# Mutating a minibinder against a plant ubiquitinyl hydrolase

The starting design was a 92-residue minibinder that laid a five-stranded sheet and a helix against its target, ubiquitinyl hydrolase 1 from flowering plants (Mesangiospermae). All structures and binding effects described here, however plausible, were computed rather than measured.

Target sequence: MLCFLLLQFRALADQIFRNPDYHKHVRKAVVKQLKEFRKHYEGYVPMEYKVYLKKMKRSGEWGDHVTLQAAADRFAAKICLLTSFRDTCLVEIVPRDATPTRELWLSFWCEVHYNSLYAVEDLPTRKTKKKHWLF

Starting binder: MKVLAGAFREGDEVFADVFAKDEETGLSAHGLARIKNGELEIKYHIWLQLSPGEAIFLEEMEDEELIKKARKIARKLEDFLVELALEIAELQ

This is the structural model for those sequences.
Amino acid sequence: MLCFLLLQFRALADQIFRNPDYHKHVRKAVVKQLKEFRKHYEGYVPMEYKVYLKKMKRSGEWGDHVTLQAAADRFAAKICLLTSFRDTCLVEIVPRDATPTRELWLSFWCEVHYNSLYAVEDLPTRKTKKKHWLF
Amino acid sequence: MKVLAGAFREGDEVFADVFAKDEETGLSAHGLARIKNGELEIKYHIWLQLSPGEAIFLEEMEDEELIKKARKIARKLEDFLVELALEIAELQ
């Protein structure tokens, strides 16, 4: 359960910064976006907004569709989300008020968690193996 | 063909996650491989995206040429999923 909560922000951090360890920074940035632009998101939050913000600041709290939209807005990024739901294969989340400067690729498997996707030549495990050849 | 991939270990389970798109036909594929207790499991979807929110899945396709191409993509996807999962299983 706990690892799923961290994996949305970890997957976002891996895509944005090429390092999932920046997940706390991404969470803070998303919460700042939600706080600064409350009117954009409050209609989609099913609880008192200040309660939602306080909850979402907590480490390990699950990201949701609102945090994905806020991440798209904050980082000016198009988020391409692949899902395992039978009726939804690809969801595109675009920034509200900006032209996307980057494209993030995530997958969500309901039995597993969010995952970060790379071009094959950019896979960290293969990149490391190829560099060993240069020595 | 556009191919995106990820691979990871969670506990004693290994996962490989692959998306592929054939730009010529527009066929798309997304699959997951899991190695658990030495046992390999694979699941995937093959579809053609017609518009946002509308897709034709392999099971619903009627064009035999399209089905043939989709099955070739499925076979390549399965092969790559296995390759990636075994690579990660070797890494510690």

The binder's first strand paired with the target through a backbone hydrogen bond from Ala5 to Tyr118. On the sheet, Leu4 and Phe19 met target Trp105, while Asp17 hydrogen-bonded to target Ser107, Trp109 and Asn115. The binder's helix formed salt bridges from Glu83 and Glu87 to target Arg126. Each variant was built on the best design so far, called the parent, and compared with it.

## L91M

The model suggested that L91M did not affect recognition of the target. Leu91, near the end of the binder's helix, rested against target Thr125, and methionine, similarly sized and nonpolar, did the same. The starting design remained the parent.

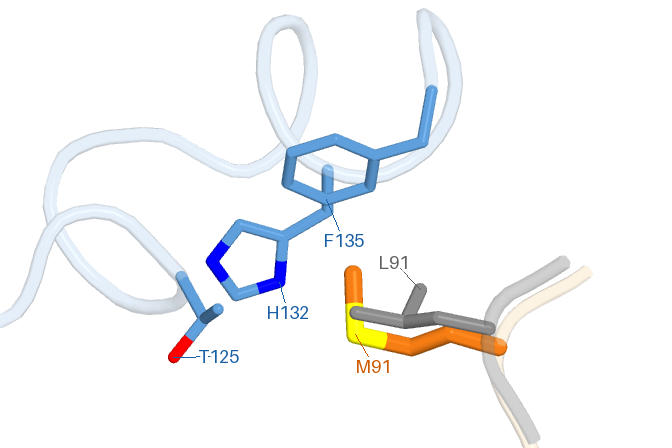
L91M near target Thr125, His132 and Phe135, with the old side chain gray, the new one orange and target residues blue. Here and below, any dashes link polar atoms that lie close in one sampled model; the text follows the consensus of the predictions, so the two can differ.

## A55F

The bottom line on A55F was improved predicted binding. Ala55, on the binder's fifth strand, had made no lasting contact, whereas phenylalanine reached target Cys89. The ring probably covered surface that a methyl group left exposed, although binder Phe8 and Glu10 also gained contacts near the target's N-terminus. This variant became the parent.

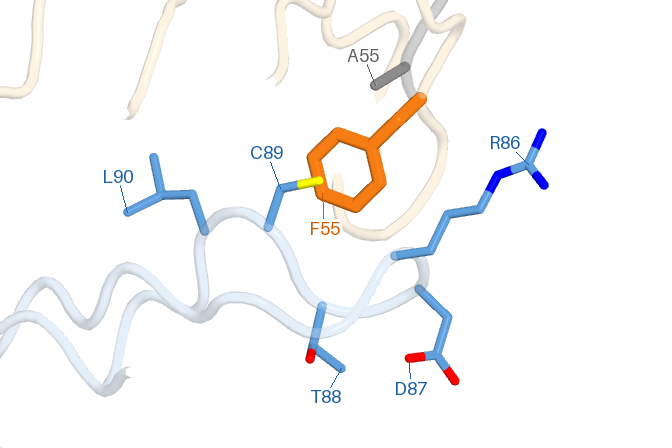
A55F beside the target segment from Arg86 to Leu90.

## L4F

All told, the L4F variant was predicted to bind more weakly. On the binder's first strand, Leu4 lay against target Trp105, Leu117 and Tyr118. Phenylalanine kept these partners and added Ala119, but binder Lys2 lost Trp105 and Ala5 lost Leu123. The larger ring may have displaced its neighbours, and it was not kept.

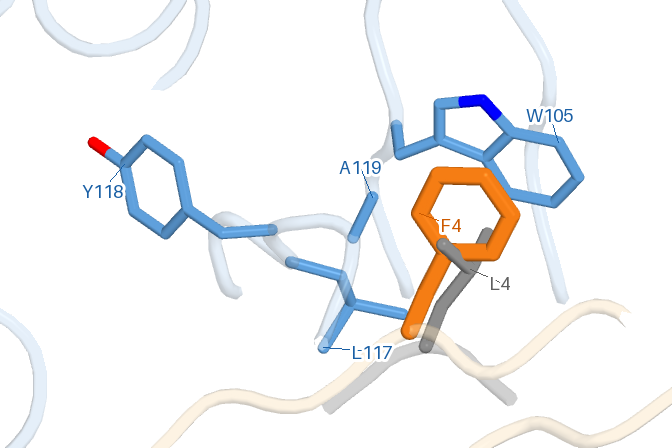
L4F among target Trp105, Leu117, Tyr118 and Ala119.

## L84N

With L84N in place, the modelled binder engaged the target about as well as the parent. The helix residue Leu84 only grazed target Leu123 and Arg126, and asparagine made no persistent contact. The binder settled into a different position, trading some first-strand contacts for others. Leucine apparently contributed little, but it was retained.

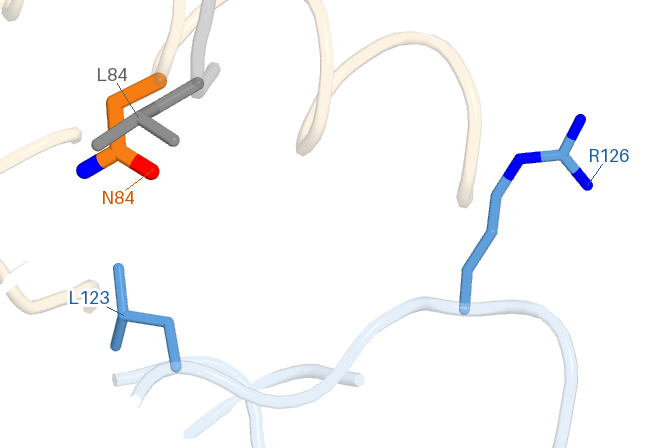
L84N near target Leu123 and Arg126.

## L91M with Phe55 present

The L91M mutation again spared predicted affinity, now in the parent carrying Phe55. Methionine simply took over leucine's contact with target Thr125, so the helix end seemed indifferent to the choice between them. The parent was unchanged.

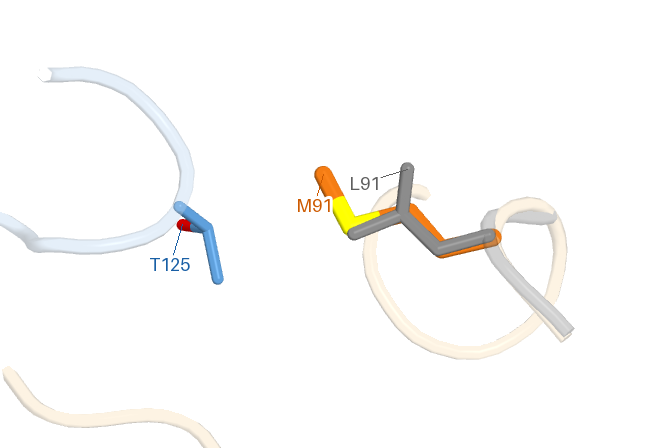
L91M beside target Thr125.

## F19M

Per the model, F19M impaired recognition of the target. Phe19, on the binder's second strand, touched target Leu82 and Trp105, and so did methionine, leaving the loss unexplained by contacts alone. A rigid ring may have fitted this hydrophobic patch better than a flexible chain. Phenylalanine stayed.

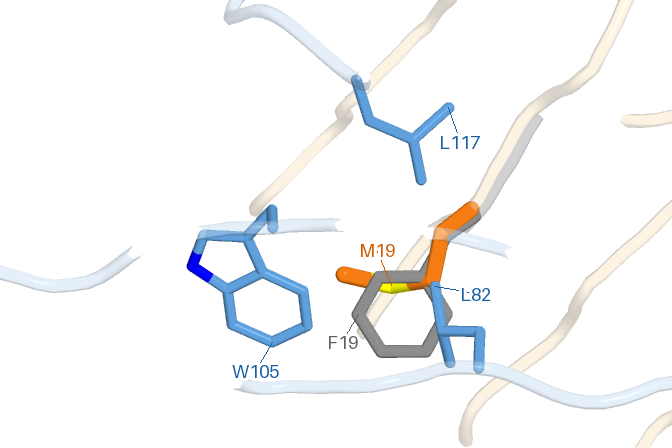
F19M facing target Leu82, Trp105 and Leu117.

## D17G

The model suggested that D17G hindered recognition. From the binder's second strand, Asp17 hydrogen-bonded to target Ser107, Trp109 and Asn115, whose side chains can all donate to a carboxylate. Glycine left only glancing contacts, and binder Leu4 also lost target Leu117. Removing the polar network was the likely cost, perhaps compounded by glycine's poor suitability for strands. Aspartate was retained.

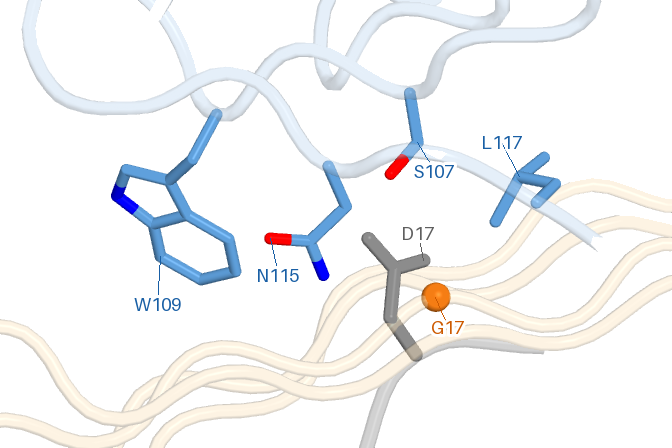
D17G with target Ser107, Trp109, Asn115 and Leu117.

## F55M

For F55M, the upshot was essentially unaffected predicted binding. Methionine preserved the fifth strand's contact with target Cys89 and added Thr88. Since both it and phenylalanine fared better than alanine, nonpolar reach seemed to matter more here than aromaticity. The parent kept Phe55.

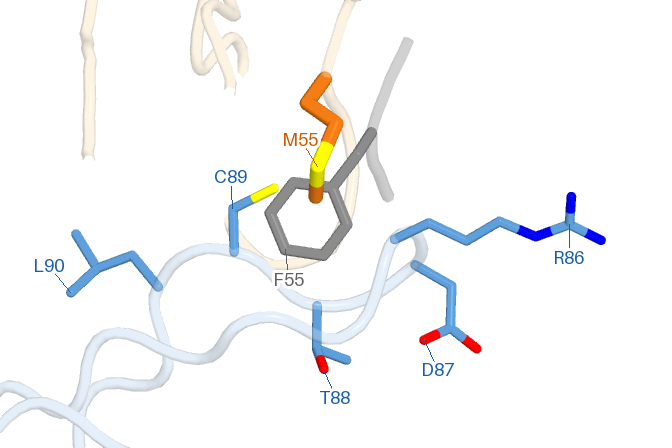
F55M along target Arg86, Asp87, Thr88, Cys89 and Leu90.

## F19M+F57M

Overall, the F19M+F57M variant was predicted to bind no differently from the parent. Met19 again met target Leu82 and Trp105. On the binder's fifth strand, Met57 kept target Cys89 but gave up Arg86, while neighbouring Phe55 gained Asp87 and Thr88. Because F19M alone had been unfavourable, F57M may have compensated, perhaps by making room for Phe55. Neither mutation was carried forward.

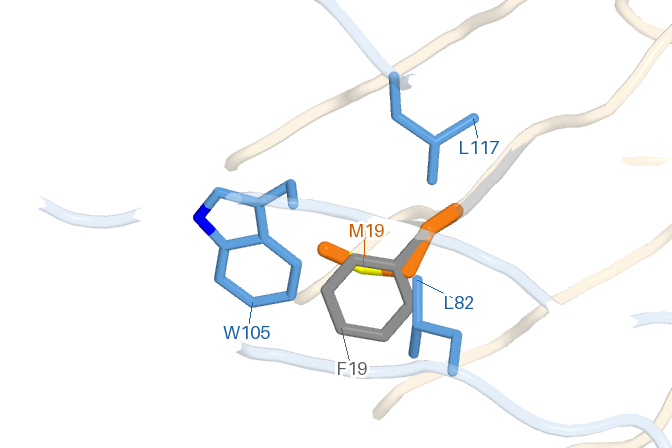
F19M, from the double variant, beside target Leu82, Trp105 and Leu117.

## A5G+E87Q

With A5G+E87Q in place, the target was engaged worse than by the parent in the prediction. Gly5 preserved the first strand's backbone bond to target Tyr118 but lost alanine's contact with Leu123. On the helix, neutral Gln87 could not sustain the salt bridge to target Arg126. The binder moved, and its Glu83 salt bridge disappeared too. Either mutation could have been responsible, and both were dropped.

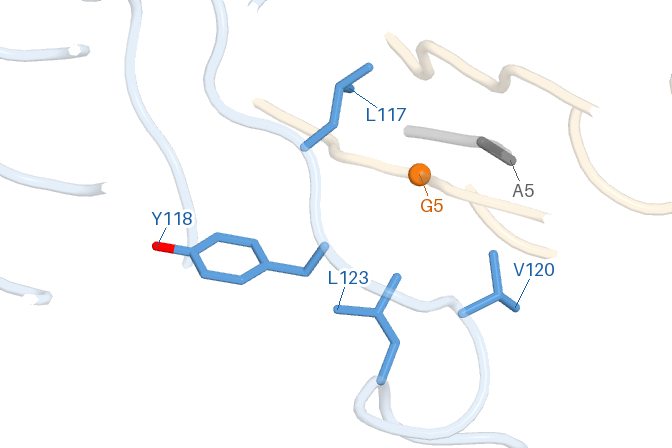
A5G near target Leu117, Tyr118, Val120 and Leu123.

## L4H

The L4H mutation compromised predicted affinity. Histidine kept leucine's partners, reached target Ala119 and even hydrogen-bonded to Trp105, but binder Ile88 and Leu91 lost target Thr125. As with phenylalanine, a ring here added local contacts while others vanished, suggesting that leucine's branched shape seated the binder better. Leu4 stayed.

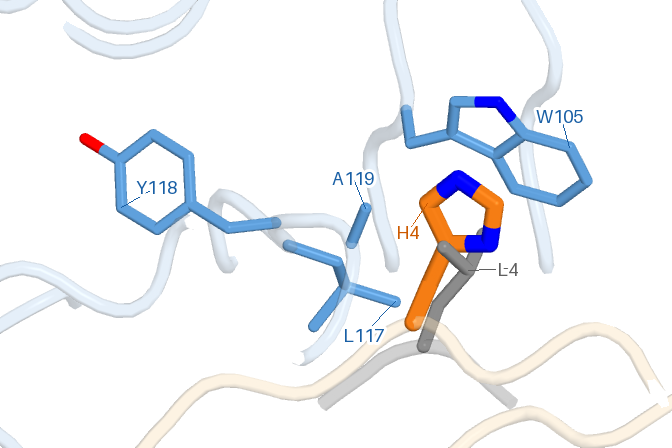
L4H among target Trp105, Leu117, Tyr118 and Ala119.

## F8A

According to the model, F8A enhanced recognition. Phe8, on the binder's first strand, had touched target Phe4, Leu5, Val112 and Asn115, and alanine kept only Phe4 and Leu5. Binder Arg9 gained a backbone hydrogen bond to target Cys3, and Phe15 reached target Trp109, although His30 lost it. Removing bulk may have let the target's N-terminal segment settle against the strand. This variant became the parent.

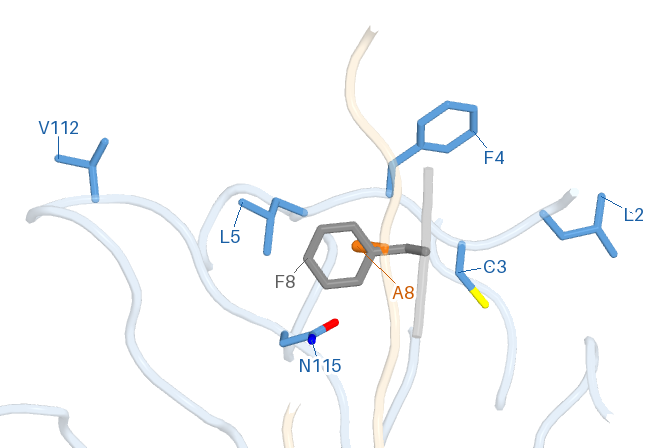
F8A near target Cys3, Phe4, Leu5, Val112 and Asn115.

## A7V

The model suggested that A7V hindered recognition. On the first strand, Ala7 had brushed target Cys3 and Asn115, and valine made equally marginal contact with Asn115 and Thr125. Meanwhile, binder Phe15 lost a backbone hydrogen bond to target Asn115, and Asp17 lost close contact with Ser107. In this background, valine apparently unsettled the adjacent strand for little return, and the variant was set aside.

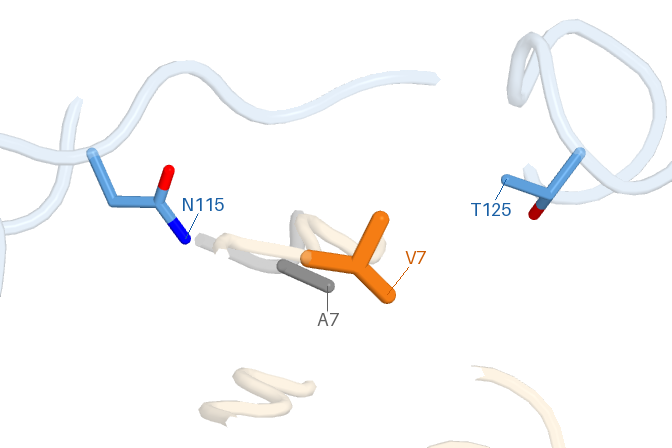
A7V near target Asn115 and Thr125.

## A7V+W47Y

The bottom line on A7V+W47Y was improved predicted binding. Val7 now sat firmly against target Thr125. On the binder's fourth strand, Tyr47 kept tryptophan's contact with target Cys89 but released Leu82. Elsewhere, binder Leu4 regained target Leu117 and Phe15 gained Val112 and His113, while the Arg9 backbone bond was lost.

Since A7V alone had been unfavourable, W47Y made the difference in that background, perhaps because the smaller ring let the sheet settle differently. It was never tested without Val7. Both mutations entered the parent.

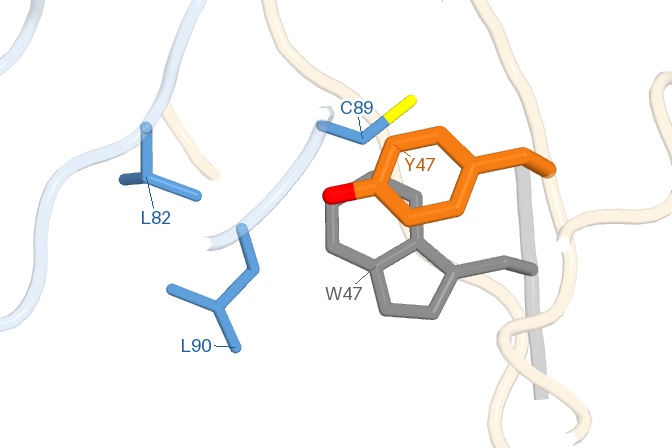
W47Y beside target Leu82, Cys89 and Leu90.

## F55L+L91R

All told, the F55L+L91R variant was predicted to bind far more weakly. Leu55 kept target Asp87 and Cys89 but lost Thr88. Arg91 replaced a faint contact with a hydrogen bond to the backbone of target Thr125. These modest changes did not explain so large a drop. Shorter reach at 55 or positive charge near target Arg126 might have contributed, but neither mutation was tested alone. Both were discarded.

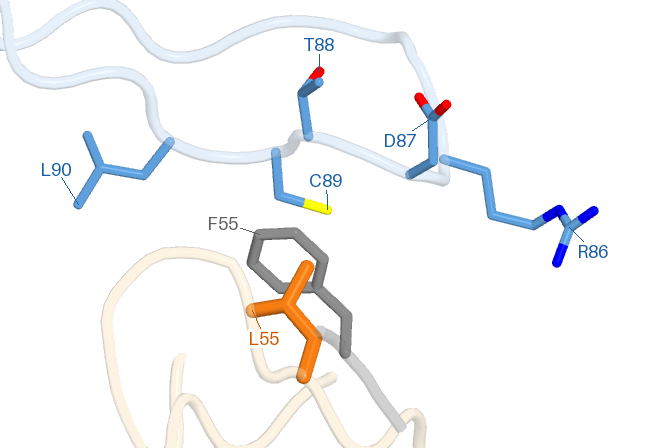
F55L beside the target segment from Arg86 to Leu90.

## E39K

With E39K in place, the target was predicted to be engaged as well as by the parent. Neither glutamate nor lysine at this fourth-strand position made lasting contact with the target, which probably explains why even a charge reversal was tolerated. Glu39 was retained.

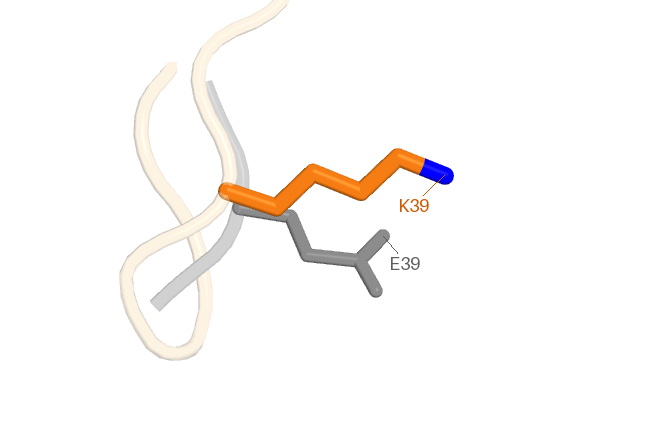
E39K, with no target residue close enough to be drawn.

## E10I

The E10I mutation lowered predicted affinity. Glu10, on the binder's first strand, had only skimmed target Leu6, whereas isoleucine lay against Leu5. However, binder Asp17 lost its hydrogen bond to target His113 and its close contact with Ser107, moving toward Trp109 and Leu117. The new hydrophobic contact may not have repaid that disturbance, and the parent stood.

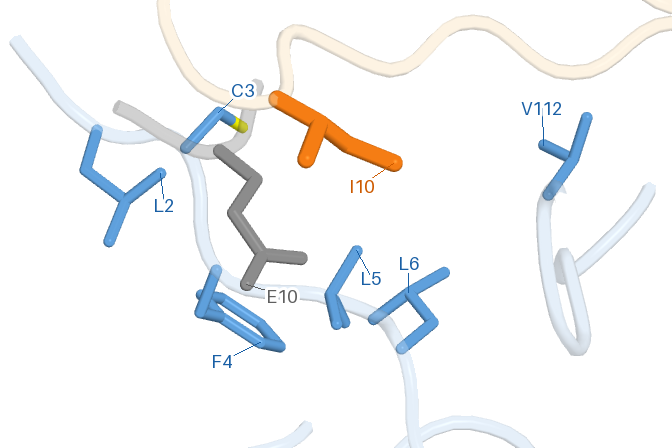
E10I near target residues Leu2 to Leu6 and Val112.

## F57W

Per the model, F57W severely impaired recognition. Tryptophan met the same target residues as the binder's Phe57, Arg86 and Cys89, so the contacts offered no explanation. Methionine had been tolerated here alongside F19M, which suggested that the indole was too bulky for the site. Phe57 stayed.

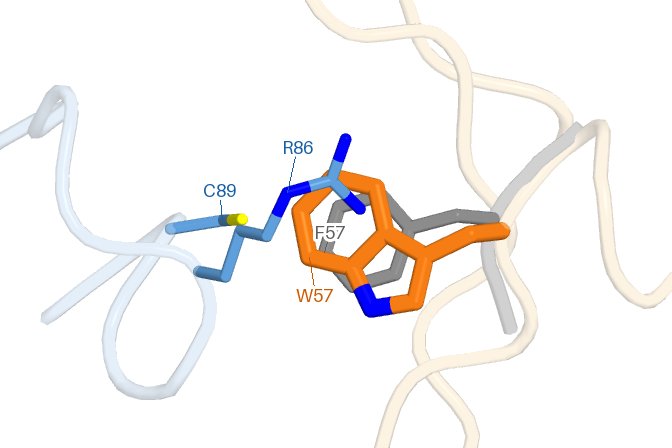
F57W against target Arg86 and Cys89.

## L32R

The model suggested that L32R hindered recognition. Leu32, on the binder's third strand, touched target Trp109 and Val112, and arginine kept only Trp109. Binder Phe15 also lost target Val112 and His113, and Leu4 lost Leu117, despite new polar contacts from Lys2 and Arg9. A long, charged side chain probably disrupted this hydrophobic cluster, and leucine was kept.

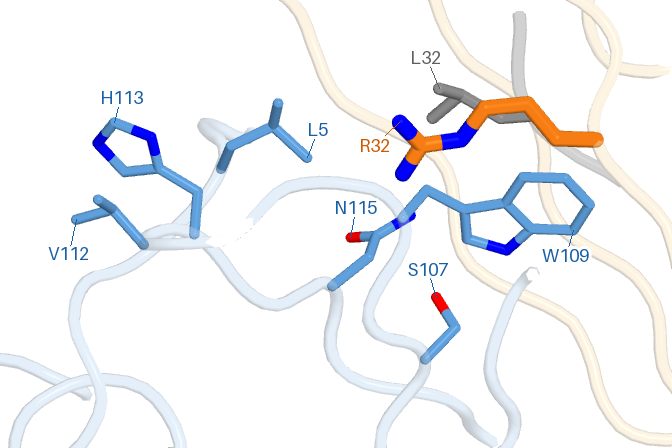
L32R near target Trp109, Val112, His113 and Asn115.

## The resulting design

The best design carried A7V+F8A+W47Y+A55F. It was predicted to bind far better than the starting design, with a confidently modelled interface.

Final binder: MKVLAGVAREGDEVFADVFAKDEETGLSAHGLARIKNGELEIKYHIYLQLSPGEFIFLEEMEDEELIKKARKIARKLEDFLVELALEIAELQ

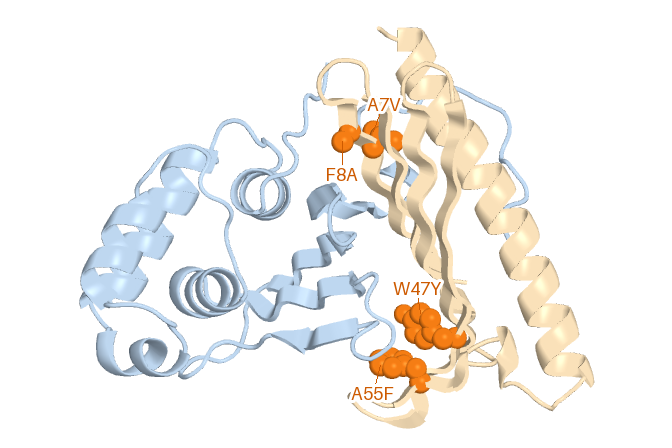
The final complex, with the target pale blue, the binder pale orange and side chains that differ from the start shown as orange spheres.

## What this target wants from a binder

The predictions favored a first strand paired with target Tyr118 and a well-fitted hydrophobic surface around it. Binder Leu4 and Phe19 suited the patch around target Trp105, and Leu32 suited Trp109 and Val112. Within that surface, Asp17 supplied a carboxylate for target Ser107, His113 and Asn115. The helix's Glu83 and Glu87 complemented target Arg126, though their separate contributions were not tested.

Near target Cys89, the predictions favored phenylalanine or methionine at binder position 55, nothing bulkier than phenylalanine at 57, and tyrosine at 47 when paired with Val7. Position 8 did better with a small side chain, while 39, 84 and 91 each tolerated a substitution.

The predictions argued against rings at binder position 4, glycine at 17, isoleucine at 10, arginine at 32 and tryptophan at 57, as well as the pairs A5G+E87Q and F55L+L91R. Throughout, they favored side chains that fitted without unseating their neighbours over those that merely added a contact.